Designing a helical minibinder against a YpoC-like protein

A surface rich in lysine, arginine and glutamate poses an awkward chemical problem. Opposite charges sit close together, so a binder side chain that attracts one may repel its neighbor, and nonpolar contact must come from scattered small patches and the stems of long side chains. Our target, a YpoC-like domain-containing protein from Bacillaceae, offers such a site, mostly on helices, with an adjoining loop.

Target sequence: MDNQLIIPFLEELELEGLNENVDQAISNLLSDWERIKVELEGLYRNRDQKSTLQGMKKGIGLFIQFLYWSNDRQINSKEPILINHLVITPVNLDERLAYILSRPNLFHSYRQLSELMTEQAKQYAKKNIVKKRLNQKG

The starting binder has 73 residues and meets the site with two helices: MEERREEAWELLIRLIRIMDLFDEFQRREIRRFYRNPGNEEEEEEFEEIEEIFSFIDRFLFSIFQALLRLVLQ

Co-folded model of the target and the binder:
Amino acid sequence: MDNQLIIPFLEELELEGLNENVDQAISNLLSDWERIKVELEGLYRNRDQKSTLQGMKKGIGLFIQFLYWSNDRQINSKEPILINHLVITPVNLDERLAYILSRPNLFHSYRQLSELMTEQAKQYAKKNIVKKRLNQKG
Amino acid sequence: MEERREEAWELLIRLIRIMDLFDEFQRREIRRFYRNPGNEEEEEEFEEIEEIFSFIDRFLFSIFQALLRLVLQ
Repeated sequence: MDNQLIIPFLEELELEGLNENVDQAISNLLSDWERIKVELEGLYRNRDQKSTLQGMKKGIGLFIQFLYWSNDRQINSKEPILINHLVITPVNLDERLAYILSRPNLFHSYRQLSELMTEQAKQYAKKNIVKKRLNQKG
Repeated sequence: MEERREEAWELLIRLIRIMDLFDEFQRREIRRFYRNPGNEEEEEEFEEIEEIFSFIDRFLFSIFQALLRLVLQ
């Protein structure tokens, strides 16, 4: 089965290719996410649904970039987004991300996106430490 | 001291294995909910289970981060 993501607002995500060191790009991405997360929590508190939807689209874009970059993959804007070949991913990524993409304005979708970001940071940190340990032994 | 740093590395690797086992446990326990999300009773139960699993996951990760600081300083 082809696990191509159905993203009705794909062009709005503003997905970018990696043009710098991957660790620095991910660090910058996570800083951006922290700013967006703070903004979104305020917007949900004020019930500003239009602004929350735009913020969620930005956050989803960051997460997709994080997924690809942490798996040593480049995003090509002319190709579909595929997740079934990614090595490090959050638990149950396909169901959870599909839920978010179908209902991006819901607060539960924001909570799930925030969890996915933290879980991917965990997976990336584990990957890096295992690699560093192997290099020390090797 | 290399011996103390080596012991911290071994603990970190063991913790990573524990975190992976918990990820696998979570996958088995919560996948059924996402297959049928329209049931109100199951949705409430899922939220409670999800909160518990999220707490455990964050706790394990906080220990991982503490060990990481010890081995990288």

All structures and binding changes here are computed predictions, and none is measured. Each design modifies the current lead and is compared with it. Substituted residues always belong to the binder.

Design 1. E10D+R31Q alters helix 1, where E10 forms a salt bridge with target R133, and R31 bonds to target N92 and E95. The pair is predicted to be tolerated, leaving the lead unchanged. D10 only grazes R133 and Q31 only grazes N92, so the original polar links appear dispensable.

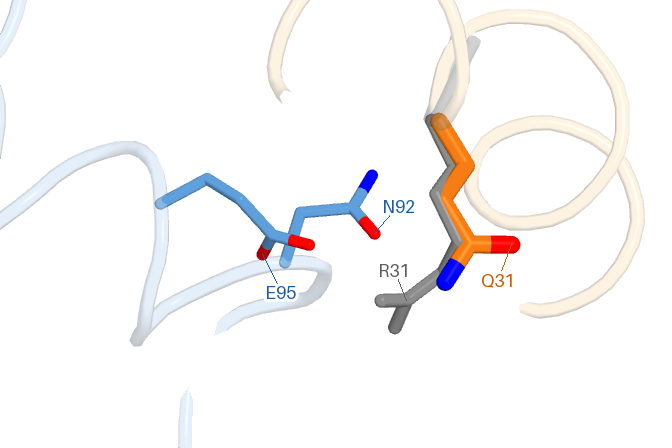
R31Q near target N92 and E95, with the old side chain gray, the new one orange and target residues blue. Dashes in these pictures mark polar contacts in a single prediction; the text follows the consensus of the predictions, so the two can differ.

Design 2. D20P+D57P replaces an aspartate in each helix, the salt-bridge partners of target K126 and K122 respectively. The prediction is severely damaging, and the pair is dropped. The binder has no reliable placement. Proline lacks the backbone hydrogen-bond donor that a helix needs, a likely cause, although neither substitution can be blamed individually.

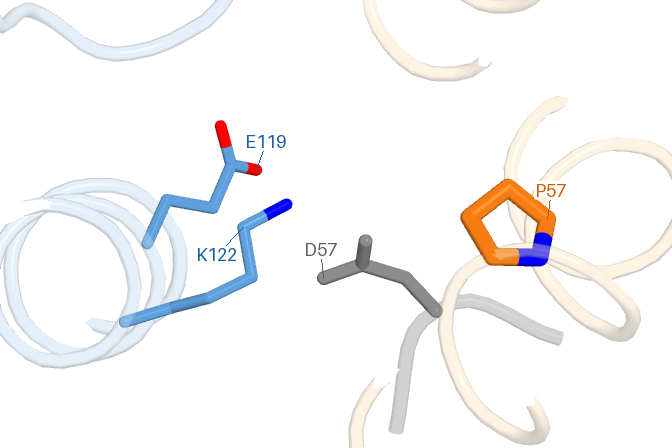
D57P laid onto the earlier design's pose, beside target E119 and K122.

Design 3. E50R reverses a helix 2 charge that hydrogen-bonds to target Q112. This is predicted to be advantageous and becomes the current lead. R50 forms a salt bridge with target E115, which plausibly outweighs both its proximity to positive target R96 and the loss of binder S54's hydrogen bond to E115.

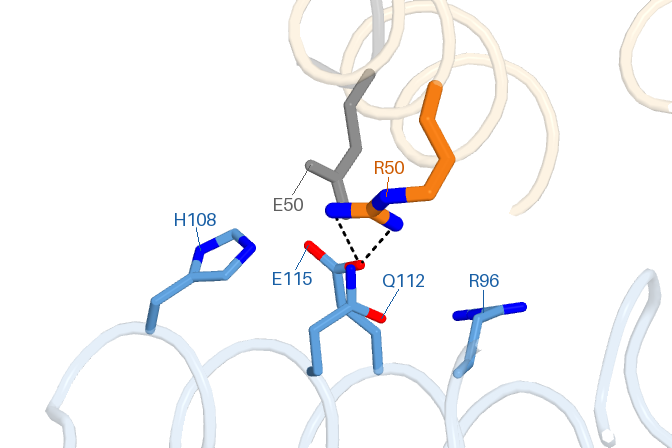
E50R with target R96, H108, Q112 and E115.

Design 4. F61L removes a helix 2 ring that rests against target K122. The substitution is predicted to be damaging and is not kept. L61 touches target A121 instead, while binder E10 and I13 lose target R133. Leucine may be too small to cover the lysine stem as a ring does.

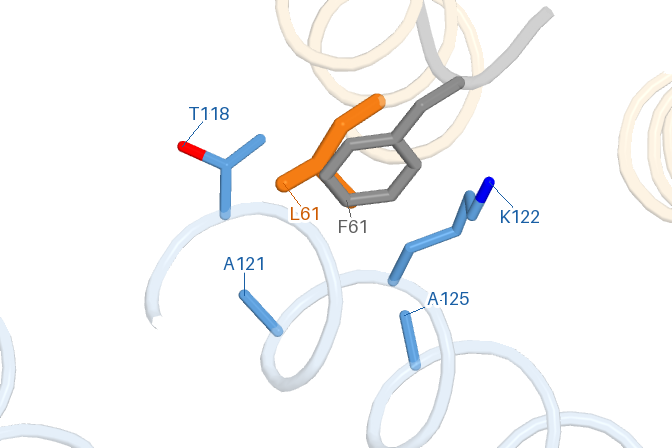
F61L with target T118, A121, K122 and A125.

Design 5. E6K reverses a charge early in helix 1 that pairs with target R133. It is predicted to be tolerated, and the lead stands. K6 finds no lasting partner, and binder W9 loses target R133 and Q136. This peripheral salt bridge seems to contribute little, perhaps because water competes for exposed charges.

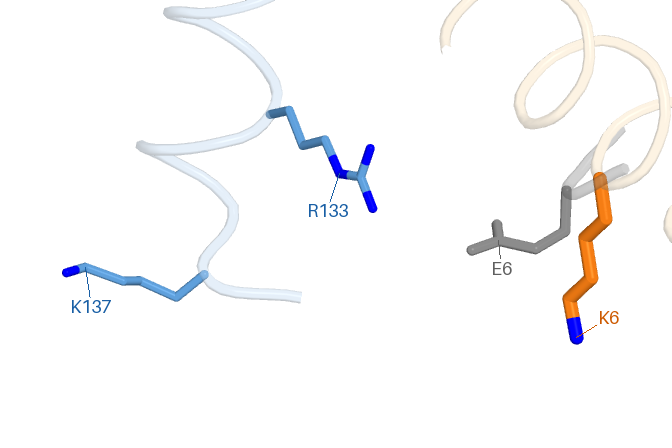
E6K near target R133 and K137.

Design 6. I13D puts an acid where helix 1 makes nonpolar contact with target R133. Predicted binding holds steady, so the substitution is tolerated but not adopted. D13 forms a salt bridge with R133 as binder E10 loses its own, suggesting an exchange of partners with no net gain.

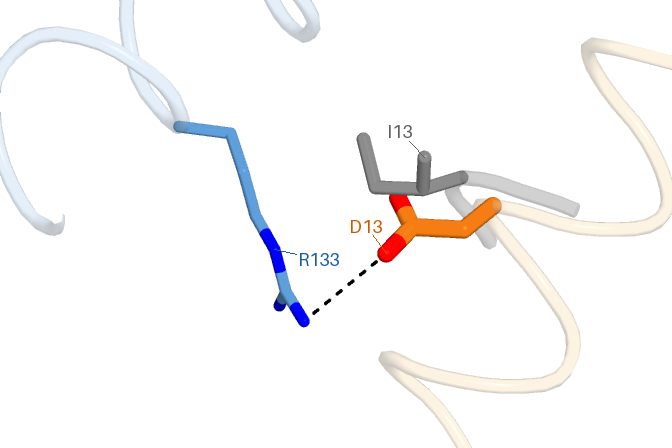
I13D beside target R133.

Design 7. M19V shortens a helix 1 side chain lying against target K122 and K126. Here the prediction is damaging, and methionine stays. V19 still touches both lysines, so its contacts do not explain the result. Valine's shorter reach or weaker helix preference could be responsible.

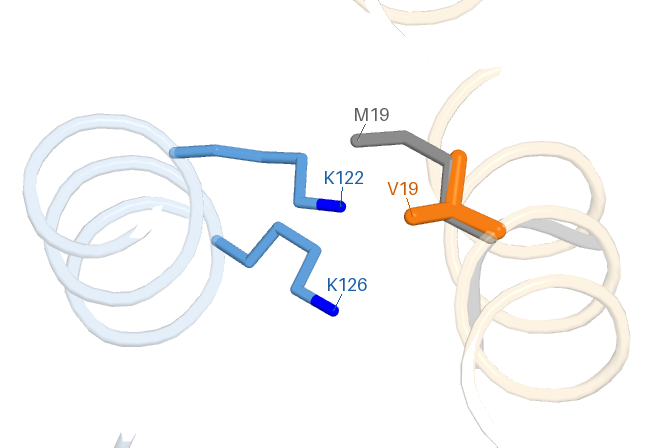
M19V with target K122 and K126.

Design 8. I30Y enlarges a helix 1 residue touching N92 in the target's loop. The change is predicted to be advantageous and joins E50R in the lead. Y30 lies against both N92 and target V91, and its broad ring probably covers the loop better than isoleucine can.

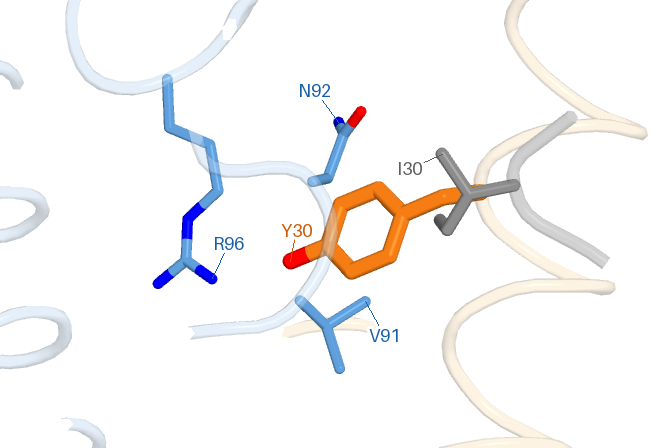
I30Y with target V91, N92 and R96.

Design 9. D57N+V71I changes helix 2. D57 forms a salt bridge with target K122 but also sits near negative target E119, while V71 has no persistent target contact. Together they are predicted to be strongly advantageous, and both enter the lead. N57 hydrogen-bonds to K122 and rests against E119, while I71 remains out of contact. Binder Q26 gains a hydrogen bond to E119, and Y30 trades target V91 for R96. Relief of charge repulsion is a plausible explanation, but D57N is not tested alone.

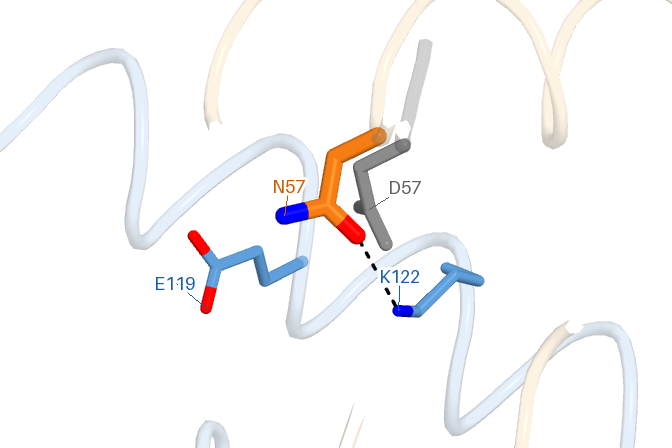
D57N with target E119 and K122.

Design 10. I13E revisits helix 1, where I13 no longer makes a consistent target contact. Glutamate is predicted to be tolerated, and the lead keeps isoleucine. E13 forms a salt bridge with target R133. As with aspartate, an added charge pair here brings no apparent benefit.

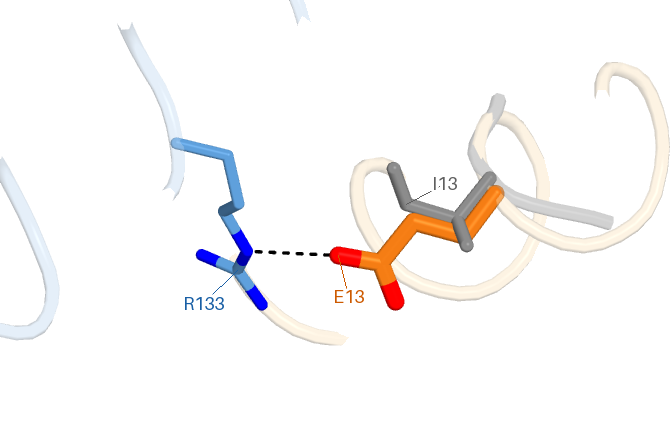
I13E beside target R133.

Design 11. W9G+Y34F changes both ends of helix 1. W9 spreads over target I129, K132, R133 and Q136, and Y34 contacts target E95 and R96. Predicted to be damaging, the pair is discarded. F34 retains both partners, whereas G9 loses its contacts and binder E6 loses R133. Removing tryptophan for helix-weakening glycine is the likelier cause, though the effects are not separated.

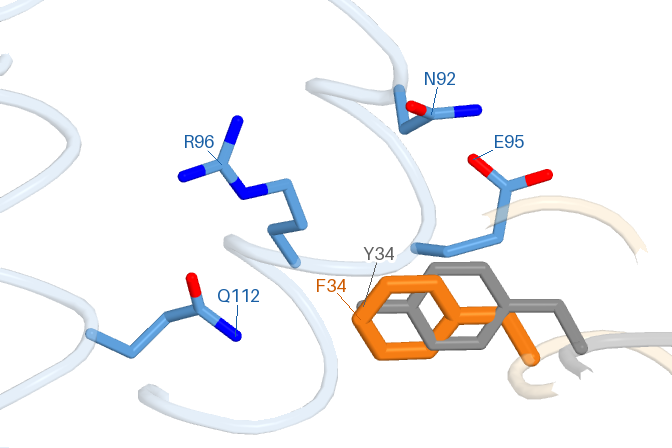
Y34F with target N92, E95, R96 and Q112.

Design 12. L21A+L60I changes one residue in each helix, neither in regular contact with the target. The pair is predicted to be tolerated and is not carried forward. Both new side chains also stay off the interface, which probably explains the indifference.

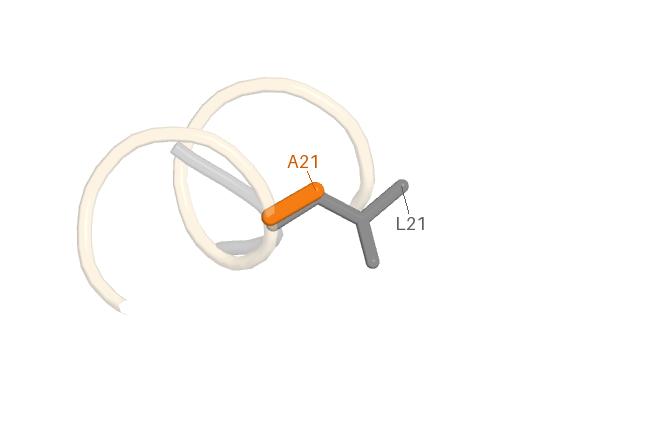
L21A, with no target residue close enough to be drawn.

Design 13. E51L+N57Y replaces two polar residues in helix 2. E51 pairs with target R111, while N57 touches target E119 and hydrogen-bonds to K122. The combination is predicted to be severely damaging, so the lead is retained. L51 touches R111 without a salt bridge, and Y57 contacts target T118, E119 and K122 without the hydrogen bond. Binder D23 loses its bonds to target Q123 and K126 and ends up near E119. A bulky ring may disturb this polar network, but the lost R111 pairing could also matter.

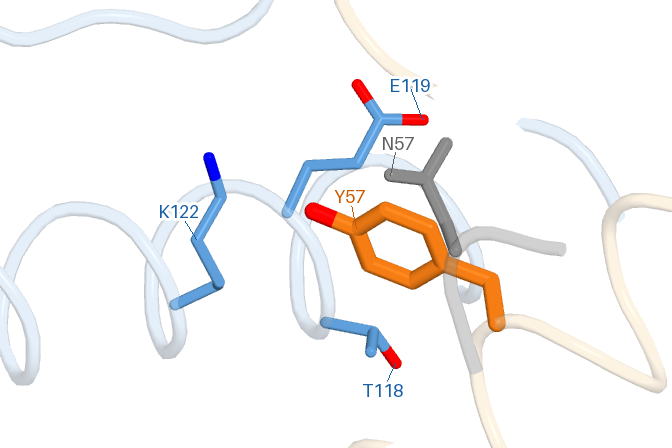
N57Y with target T118, E119 and K122.

Design 14. F61Y adds a hydroxyl to the helix 2 ring, now lying against target A121, K122 and A125. Tyrosine is predicted to be tolerated, without displacing the lead. Y61 keeps A121 and K122 but loses A125. Set beside F61L, this suggests that the position prefers an aromatic ring.

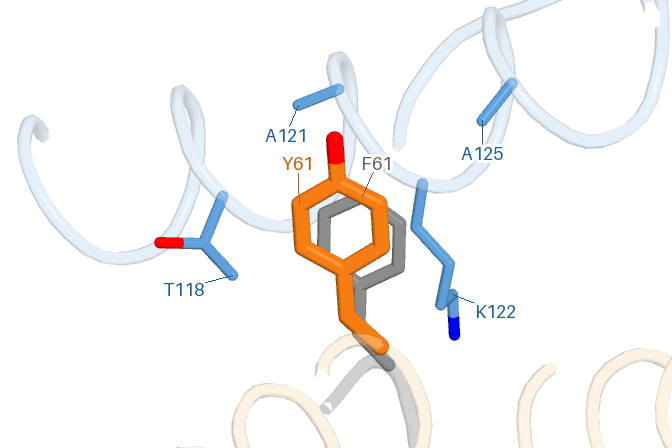
F61Y with target T118, A121, K122 and A125.

Design 15. R27K alters a helix 1 residue that touches target V91 and makes a backbone hydrogen bond with N92. The prediction is for a tolerated change, and the lead keeps arginine. K27 preserves both interactions, so arginine's particular head group seems unnecessary.

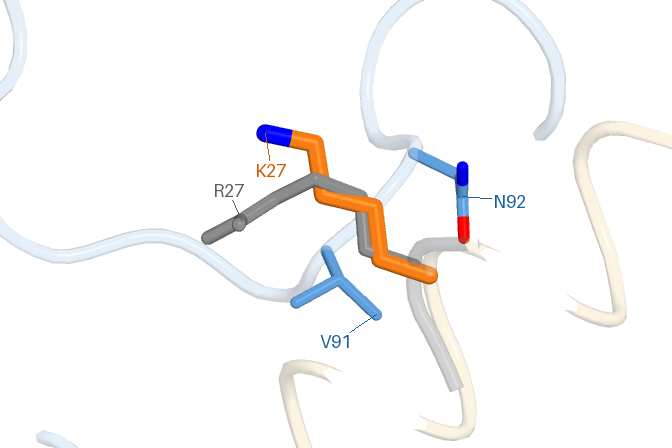
R27K with target V91 and N92.

Design 16. F64R introduces charge into helix 2, where F64 nestles against target A125, K126 and I129. It is predicted to be severely damaging and is rejected. No dependable binding arrangement emerges. Arginine probably suits this spot poorly because it brings a positive charge to a nonpolar patch beside a lysine.

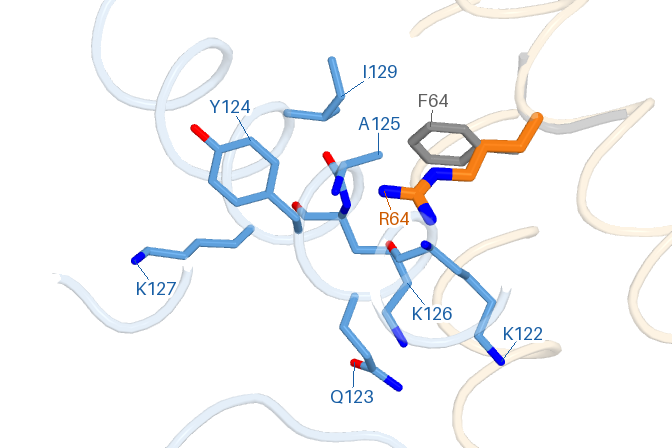
F64R laid onto the earlier design's pose, with target K122, Q123, Y124, A125, K126, K127 and I129.

The best design overall is design 9, carrying I30Y+E50R+D57N+V71I. Its predicted binding is far better than the starting binder's, and its interface is modelled with confidence.

Final sequence: MEERREEAWELLIRLIRIMDLFDEFQRREYRRFYRNPGNEEEEEEFEEIREIFSFINRFLFSIFQALLRLILQ

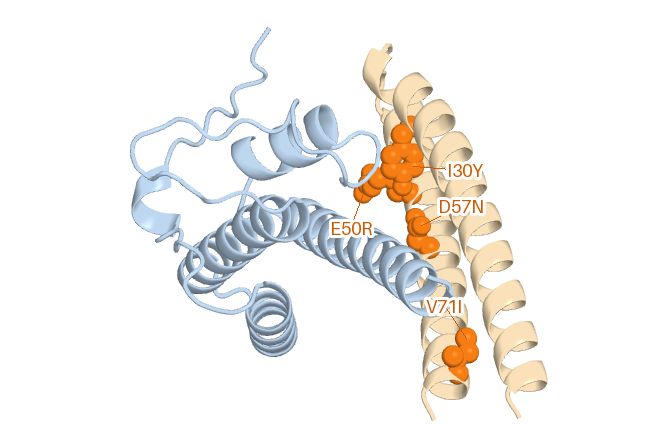
The final complex, with the target pale blue, the binder pale orange and side chains that differ from the start as orange spheres.

The predictions favor aromatic rings at binder positions 61 and 64, over the target surface from A121 to I129, and methionine over valine at 19, against target K122 and K126. They favor tyrosine at 30 on the target's loop and arginine at 50 facing target E115. Evidence from paired substitutions also points to tryptophan at 9, an acid at 51 opposite target R111, and a compact, neutral hydrogen-bonding residue at 57 between target E119 and K122. Charge pairs with target R133 appear optional. The predictions argue against helix-breaking residues, smaller side chains at the main nonpolar contacts, positive charge at 64 and, less certainly, bulk at 57.